# Side-chain edits in a nanobody against a streptococcal acetyltransferase

The target is a GNAT family acetyltransferase from Streptococcus.

Target sequence: MKISQFSKHYQVRKLADADLEQVLVLYQTNPLYFEHFPPLPSLESLANDLVDCPPGKELSDKYFLGFWDKERLVAILDLIDGYPTEDTAYIGLFMVDSRLAGQGLGSKVIAELLSRLATHFKKVRLGYVESNPQASHFWSKVGFCPTGEVKELAGKTIVIAEYALDEY

Starting nanobody, numbered sequentially rather than by an antibody scheme: QLQLVESGGGLVQAGGSLRLSCTASGSIGSMGWFRQGPGKEREFVAYIGRGGSLTYYADSVKGRFTISRDNAKNTLYLQMNSLKSEDTAVYYCAAQGSYYLVWDDVWGKGTRVTVSS

The two are predicted to dock like this:
């Protein structure tokens, strides 16, 4: 996958240790992601996020990406190639700097991403906290559909949702 | 499909030590140890990040148990010191993602630890 093609408006690159202070600032604009499960975001937990993978996947399958407007980090994406199946892209995390929210930035980023993923995958899969109304509304608005699967995590219900990618 | 196999359980006297191992059939990310005592629900024991330095412990075991890993061997460890009768349980290793990195759960079959007084 050529990650530079994931956005026409932003520079897309893999995040690294040198980026983690800006990543932490962006995480802190989104407190609903962290309200119920330790650890709270820290430089140490973010260093783990850079390398953490689902079972059976390796770091080469992981794309922990920043979307940059010059020096400003505007969004983060954790994308796993081929999870849980080879034809599936998995979004482990998508966050927009909430100080920039309200202009459809997240929807535009995801729409462009889905267009690029369609040439490599049959579907995109993710989970979101059911009781987070911003997440529920956002993923529904951009076209993700609940699969009927749910998971319990730290007393929260996680809805599993997918987007079917069309082929020509 | 990823498989997890625990080992190292057994009978030990109170105050003693035991080391549990969990071997994965493939690459593993963040992991946890859990336990289920007689008549109790399964409870969290310890967590370790993929890199091995990020760790968390349940209050009941903090200072007595140490979680560690050897990524070259796809193996997770739990060193249990100063064991108490309350530590008697079946111990499980599991894949455990963060609350926004949700993975399908993968669990071992467990290994039994019995602590006698």
């Amino acid at each position: 996958m050529k990650i530079s093609q994931f956005s026409k408006h932003y520079q897309v690159r893999k995040l690294a240790d040198a980026d983690l202070e800006q990543v932490l600032v962006l995480y802190q604009t989104n407190p609903l992601y962290f309200e119920h499960f330790p650890p709270l975001p820290s430089l140490e937990s973010l260093a783990n996020d850079l390398v953490d993978c689902p079972p059976g996947k390796e770091l080469s399958d992981k794309y922990f990406l920043g979307f940059w407007d010059k020096e400003r980090l505007v969004a983060i994406l954790d994308l796993i190639d081929g999870y849980p199946t080879e034809d599936t892209a998995y979004i482990g995390l998508f966050m927009v700097d909430s100080r920039l929210a309200g202009q459809g930035l997240g929807s535009k980023v995801i729409a462009e991403l889905l267009s690029r993923l369609a040439t490599h995958f049959k579907k995109v899969r993710l989970g979101y906290v059911e009781s987070n109304p911003q997440a529920s509304h956002f993923w529904s608005k951009v076209g993700f559909c609940p699969t009927g699967e749910v998971k319990e995590l730290a007393g929260k219900t996680i809805v599993i949702a997918e987007y079917a990618l069309d082929e020509y | 499909q990823l498989q997890l196999v625990e080992s190292g359980g057994g009978l030990v006297q109170a105050g003693g030590s035991l080391r549990l191992s969990c071997t994965a059939s493939g690459s593993i990310g963040s992991m946890g140890w859990f336990r289920q005592g007689p008549g109790k629900e399964r409870e969290f024991v310890a967590y370790i990040g993929r890199g091995g330095s990020l760790t968390y412990y349940a209050d009941s075991v903090k200072g007595r148990f140490t979680i560690s890993r050897d990524n070259a061997k796809n193996t997770l460890y739990l060193q249990m010191n100063s064991l108490k009768s309350e530590d008697t349980a079946v111990y499980y290793c599991a894949a455990q993602g963060s609350y926004y990195l949700v993975w399908d759960d993968v669990w071992g079959k467990g290994t039994r630890v019995t602590v006698s007084s």

Every structure here is a prediction, and each statement about binding is deduced from those models without any measurement.

## G49D/R50Y

The first variant, G49D/R50Y, is predicted to destabilize the complex severely. In the starting nanobody, Gly49 grazes target Asn48, while Arg50 hydrogen-bonds to that residue through its backbone and rests against target Val51. The variant yields no reliable binding geometry, so neither edit can be singled out. The starting design remains the template, the best design so far and the basis for the next edits.

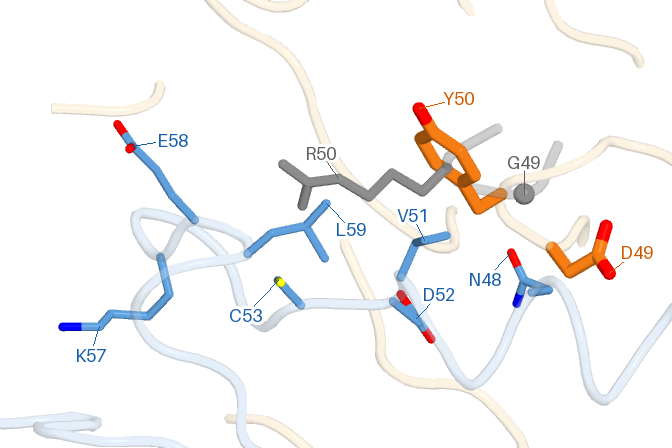
G49D/R50Y near target Asn48, Val51 and Asp52, with old side chains in gray, new ones in orange and target residues in blue. The close-ups each come from a single predicted structure, whose polar contacts are dashed; only those that persist from model to model count as bonds in the text.

## R50K/G51L

Predicted affinity is higher with R50K/G51L. Lys50 keeps the arginine's contacts and also reaches target Asp52. Where Gly51 only brushed target Asn48, Leu51 forms a backbone hydrogen bond to it and covers target Ala47 and Val51. Burying this nonpolar patch of helix plausibly helps, although the two edits are not separated. The variant becomes the template.

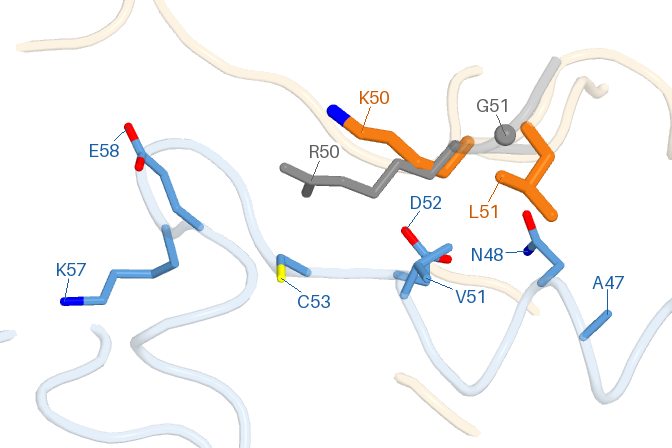
R50K/G51L beside target Ala47, Asn48, Val51 and Asp52.

## Y99W/W103Y/D104F

Y99W/W103Y/D104F is predicted to improve binding. The nanobody shifts, and position 99 leaves target Phe34 and Pro38 to lay its new indole against target Asp49, Asp52, Cys53 and Pro54. Position 103 vacates that neighborhood, and its tyrosine hydrogen-bonds to target Tyr90 and meets target Lys151 and Ile158.

Asp104 had salt bridges to target Arg125 and Lys151 but lay near the like charge of target Glu149; Phe104 instead makes a nonpolar contact with target Leu153. With so much rearranged, the gain belongs to the set, and all three edits enter the template.

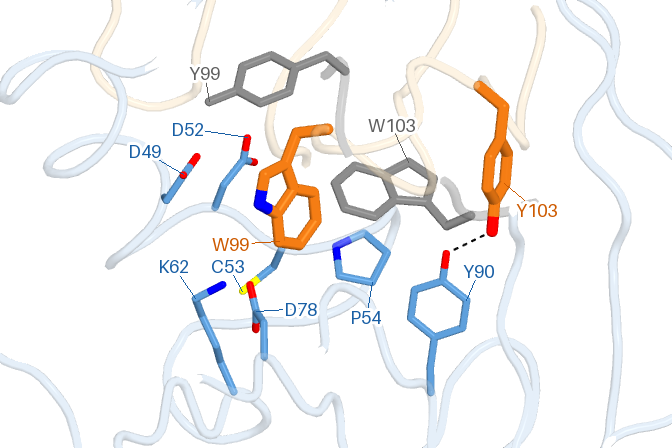
Y99W/W103Y, with the old binder superposed on the new pose, near target Asp52, Cys53, Pro54 and Tyr90.

## L51F/S98I

The calculation strongly disfavors L51F/S98I. Phe51 retains target Val51 but loses the leucine's contacts with target Ala47 and Asn48, including the backbone hydrogen bond. Ile98 presses on target Tyr90 and Gly92, which serine scarcely reached. Either larger side chain may fit poorly, and neither is kept.

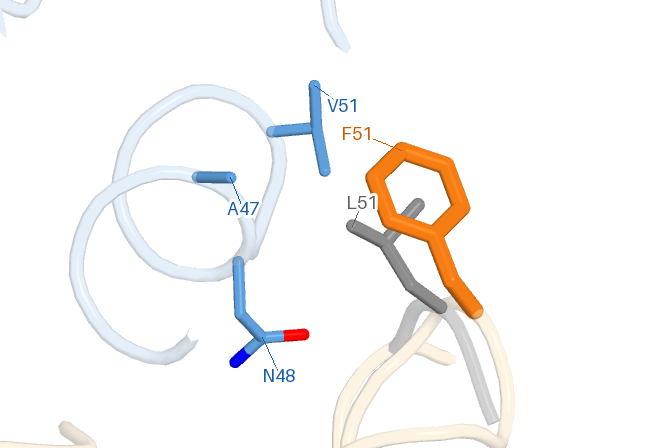
L51F against target Ala47, Asn48 and Val51.

## Y103W

Restoring tryptophan with Y103W is predicted to stabilize the complex. The tyrosine's hydrogen bond to target Tyr90 disappears, but the broader ring lies against that residue, keeps target Lys151 and Ile158, and adds target Gly127 and Ile160. Meanwhile, the backbone of binder Gly97 gains a hydrogen bond to target Tyr90.

Surface coverage appears to matter more here than a hydroxyl, which suggests that the earlier triple edit succeeded despite its tyrosine. Trp103 joins the template.

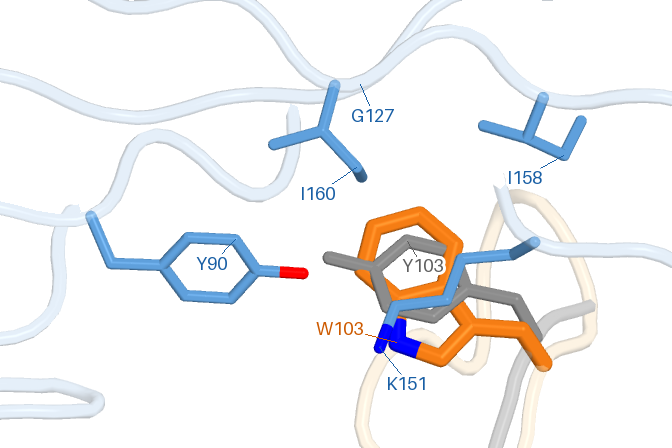
Y103W among target Tyr90, Gly127, Lys151, Ile158 and Ile160.

## G29M/Y100L/L101Y

With G29M/Y100L/L101Y, predicted affinity is much lower. Tyr100 spanned target Asp49, Asp78, Gly92 and Leu93 and hydrogen-bonded to Asp78; leucine, shorter and without a hydroxyl, keeps only Leu93. Tyr101 trades target Gly127 and Ile158 for Gly92. Met29 reaches target Pro55, but the nanobody shifts and its Leu2 and Ser27 lose their contacts with that target loop. The template is unchanged.

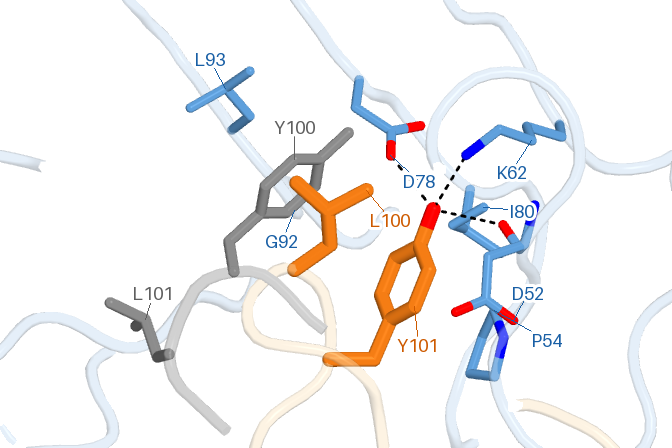
Y100L/L101Y near target Asp78, Gly92 and Leu93.

## S30H

The single edit S30H is predicted to impair binding greatly. Ser30 holds target Asp52 through both backbone and side-chain hydrogen bonds, whereas the histidine variant cannot be placed on the target with confidence. A small hydroxyl suits close approach to a carboxylate, and an imidazole is probably too bulky to reproduce that geometry. Serine stays.

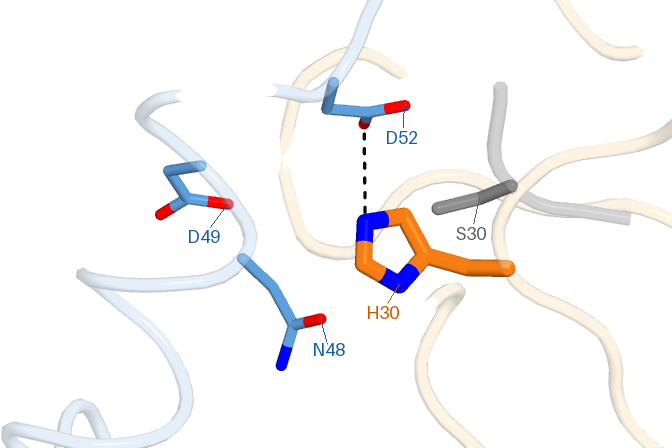
S30H beside target Asn48, Asp49 and Asp52.

## L54E/W99K/L101H

L54E/W99K/L101H is heavily disfavored by the calculation. Each new side chain finds a polar partner: Glu54 hydrogen-bonds to target Asn48, Lys99 pairs with target Asp49, and His101 bonds to the backbone of target Gly127. However, the tryptophan's cover over target Asp52, Cys53 and Pro54 is gone, and binder Tyr100 releases target Asp78. The new bonds may not repay the lost packing and the cost of stripping water from polar groups. The template stands.

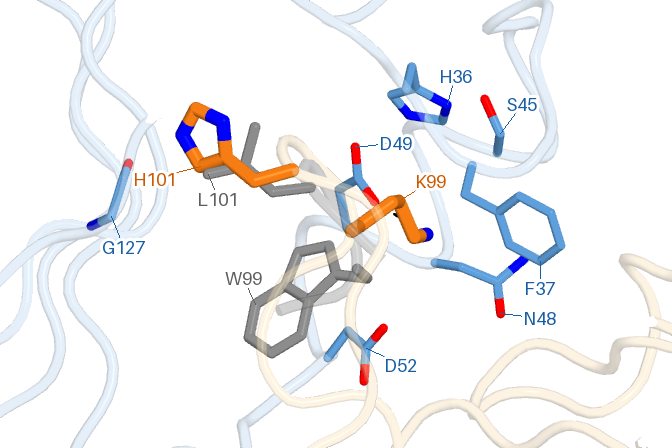
W99K/L101H with target Asp49, Asp52 and Gly127.

## S98L

Predicted affinity falls sharply with S98L alone. Leucine leans on target Tyr90, which serine only skimmed, and neighboring binder Gly97 loses its backbone hydrogen bond to that tyrosine. Farther away, binder Leu51 parts from target Ala47 and Asn48. Bulk at position 98 seems to disturb how the nanobody sits, a reading consistent with the earlier Ile98 variant. Ser98 is retained.

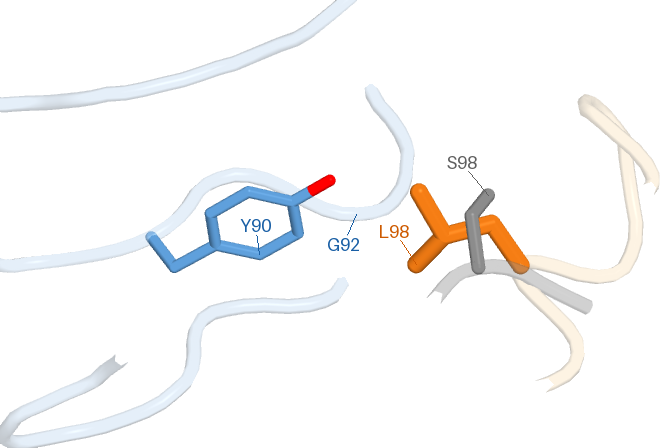
S98L next to target Tyr90 and Gly92.

## L51I/Y100L

L51I/Y100L is predicted to destabilize the complex. Ile51 reproduces the leucine's contacts with the target helix, but Leu100 finds no steady partner in place of the tyrosine's site at target Asp78. Binder Trp99 also slips from target Asp52 and Cys53. The contacts point to position 100 as the likelier cause, without isolating it. Neither edit is carried forward.

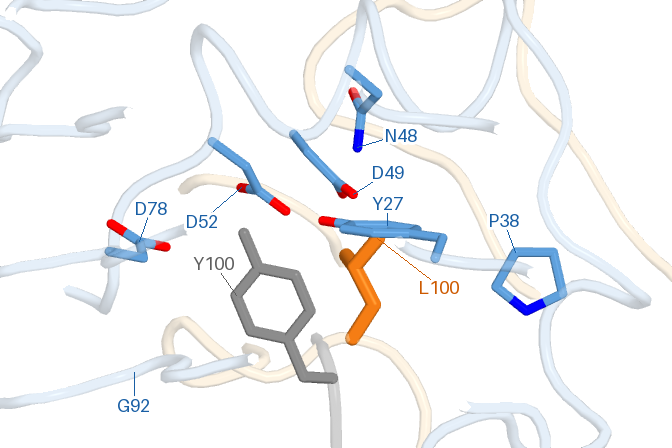
Y100L with target Asp49, Asp78 and Gly92.

## G29S/G49P

Replacing two glycines in G29S/G49P is predicted to impair binding severely. Both positions gain contact, Ser29 with target Asp52 and Cys53, and Pro49 with target Asn48. Yet their binder neighbors lose backbone hydrogen bonds, Ser30 to target Asp52 and Lys50 to target Asn48. The glycines may provide the room or backbone angles those bonds require, and both remain in the template.

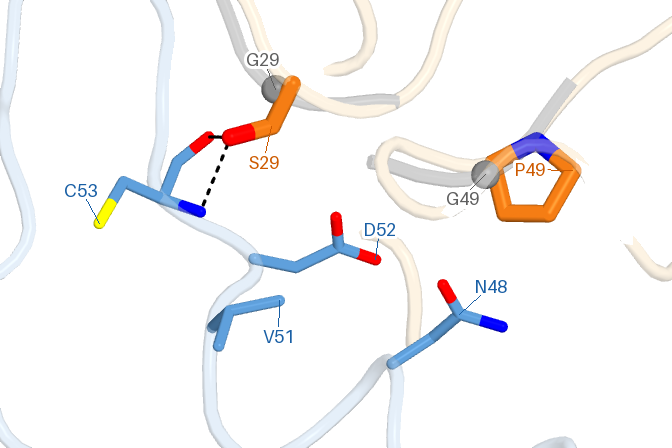
G29S/G49P near target Asn48, Asp52 and Cys53.

## S30I/Y56T/D105I

S30I/Y56T/D105I has far lower predicted affinity. In the template, Ser30 bonds to target Asp52, Tyr56 rests on target Pro39, and Asp105 both hydrogen-bonds to target Tyr83 and forms a salt bridge with target Lys151. Isoleucine side chains can make none of these polar links. No dependable model of the complex emerges to apportion the loss, and the edits are dropped.

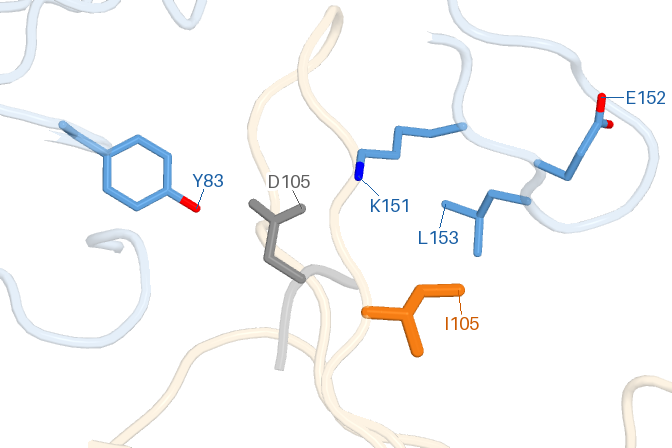
D105I beside target Tyr83 and Lys151.

## A95I/Y100H/L101D

A large destabilization is predicted for A95I/Y100H/L101D. Ile95 touches target Pro55 as alanine did, but His100 keeps only target Leu93 from the tyrosine's site. In a shifted complex, Asp101 gives up the leucine's contacts with target Gly127 and Ile158 and lies close to target Asp78. Repulsion between the carboxylates probably compounds the lost packing. The template is kept.

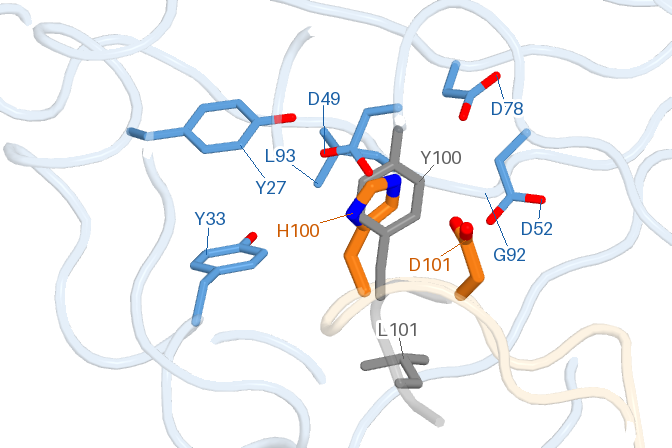
Y100H/L101D among target Asp49, Asp78, Gly92 and Leu93.

## S27G/L54P/F104N

The calculation weighs heavily against S27G/L54P/F104N. Gly27 loses the serine's hydrogen bonds to the backbone of target Gly56 and Lys57. Pro54 meets the same target residues as leucine, Glu44, Ser45 and Asn48, while Asn104 exchanges the ring's contact with target Leu153 for a backbone bond to target Tyr83. The nanobody shifts, perhaps because two separate anchors loosen together. None of the edits is adopted.

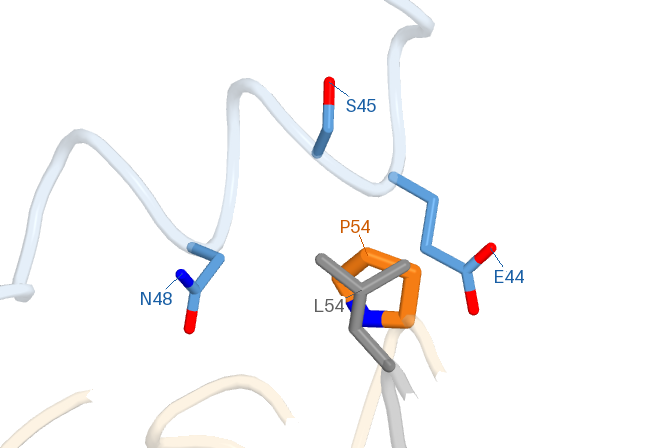
L54P against target Glu44, Ser45 and Asn48.

## L54D/L101R/W103Y

L54D/L101R/W103Y is predicted to impair binding markedly. Of the leucine's partners, Asp54 retains only target Ser45. Arg101 leaves target Gly127 and Ile158 for glancing contacts, and Tyr103 regains its bond to target Tyr90 but misses Gly127. Tyrosine has already fared worse than tryptophan here, and charging the two leucine positions may add to the penalty. The template holds.

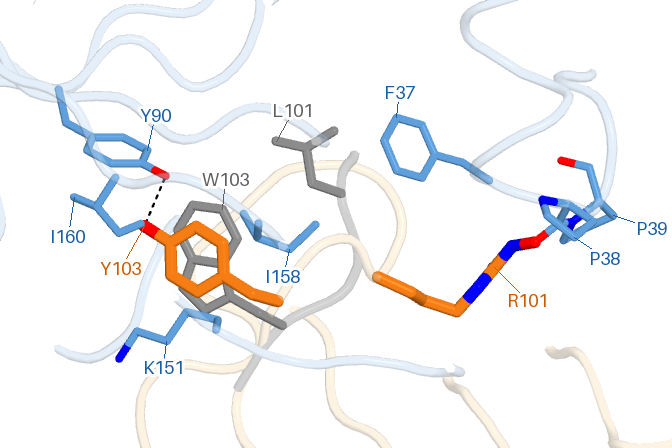
L101R/W103Y with target Phe37, Tyr90, Lys151 and Ile158.

## A95F/W99R/L101Y

For A95F/W99R/L101Y, predicted affinity is far lower. Phe95 and Tyr101 keep their predecessors' partners, and Arg99 leaves the tryptophan's site to form salt bridges with target Asp49 and Asp78. That pairing brings it near the positive charge of target Lys62, however, and the nanobody shifts, with its Leu51 losing target Ala47 and Asn48. These costs may outweigh the salt bridges, and the variant is set aside.

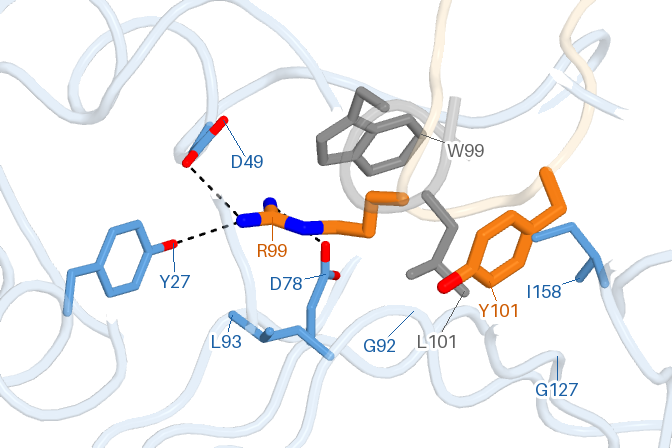
W99R/L101Y near target Asp49, Asp78, Gly127 and Ile158.

## S53V/Y100K

S53V/Y100K is disfavored by the calculation. Val53 still touches target Glu44 but lacks the serine's hydrogen bond. Lys100 pairs with target Asp49 and meets target Phe34, abandoning target Asp78, Gly92 and Leu93. A flexible cation seems a poor substitute for the phenol, although either edit could contribute. The template does not change.

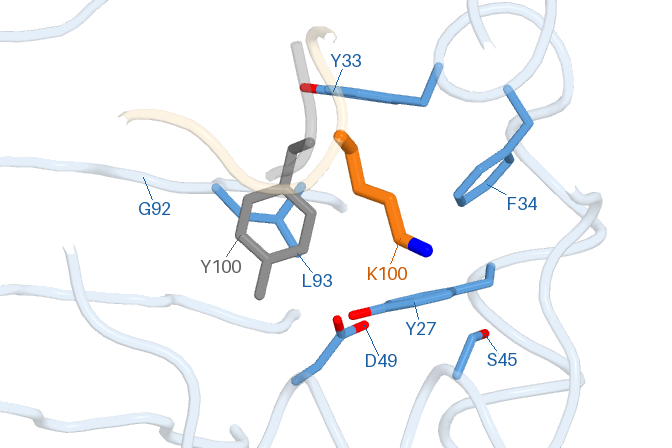
Y100K among target Phe34, Asp49, Gly92 and Leu93.

## The final design: R50K/G51L/Y99W/D104F

The best design is the template reached with Y103W, which returns position 103 to its original residue. Its predicted affinity is much higher than that of the starting nanobody, and its interface is modelled with confidence.

Final sequence: QLQLVESGGGLVQAGGSLRLSCTASGSIGSMGWFRQGPGKEREFVAYIGKLGSLTYYADSVKGRFTISRDNAKNTLYLQMNSLKSEDTAVYYCAAQGSWYLVWFDVWGKGTRVTVSS

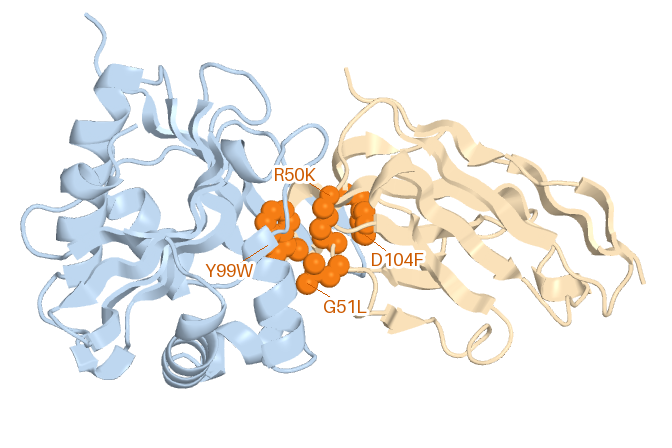
The whole final complex, with the target in pale blue, the binder in pale orange and side chains that differ from the start as orange spheres.

## What the predictions favor

The predictions favor an aromatic, largely nonpolar third binding loop. Trp103, against target Tyr90, Gly127, Lys151, Ile158 and Ile160, is supported by an isolated edit. Combined edits support Trp99 over target Asp52 to Pro54, Tyr100 bonded to target Asp78, Leu101 at target Gly127 and Ile158, and Phe104 on target Leu153. Beside them, Asp105 supplies a countercharge for target Lys151.

Along the target helix from Glu44 to Val51, the favored design uses aliphatic Leu51 and Leu54, with backbone hydrogen bonds from Lys50 and Leu51. Small hydroxyl side chains suit the adjoining target loop: Ser30 at target Asp52 and, less certainly, Ser27 at target Gly56 and Lys57.

The clearest thing to avoid is added bulk at binder positions 30 and 98. Variants that replace binder Gly29, Gly49 or Tyr100, or put a charge at binder position 54, 99 or 101, are also disfavored, though always alongside other edits. Even near the target's aspartates, the predictions favor designs that keep their aromatic rings over those that trade them for salt bridges.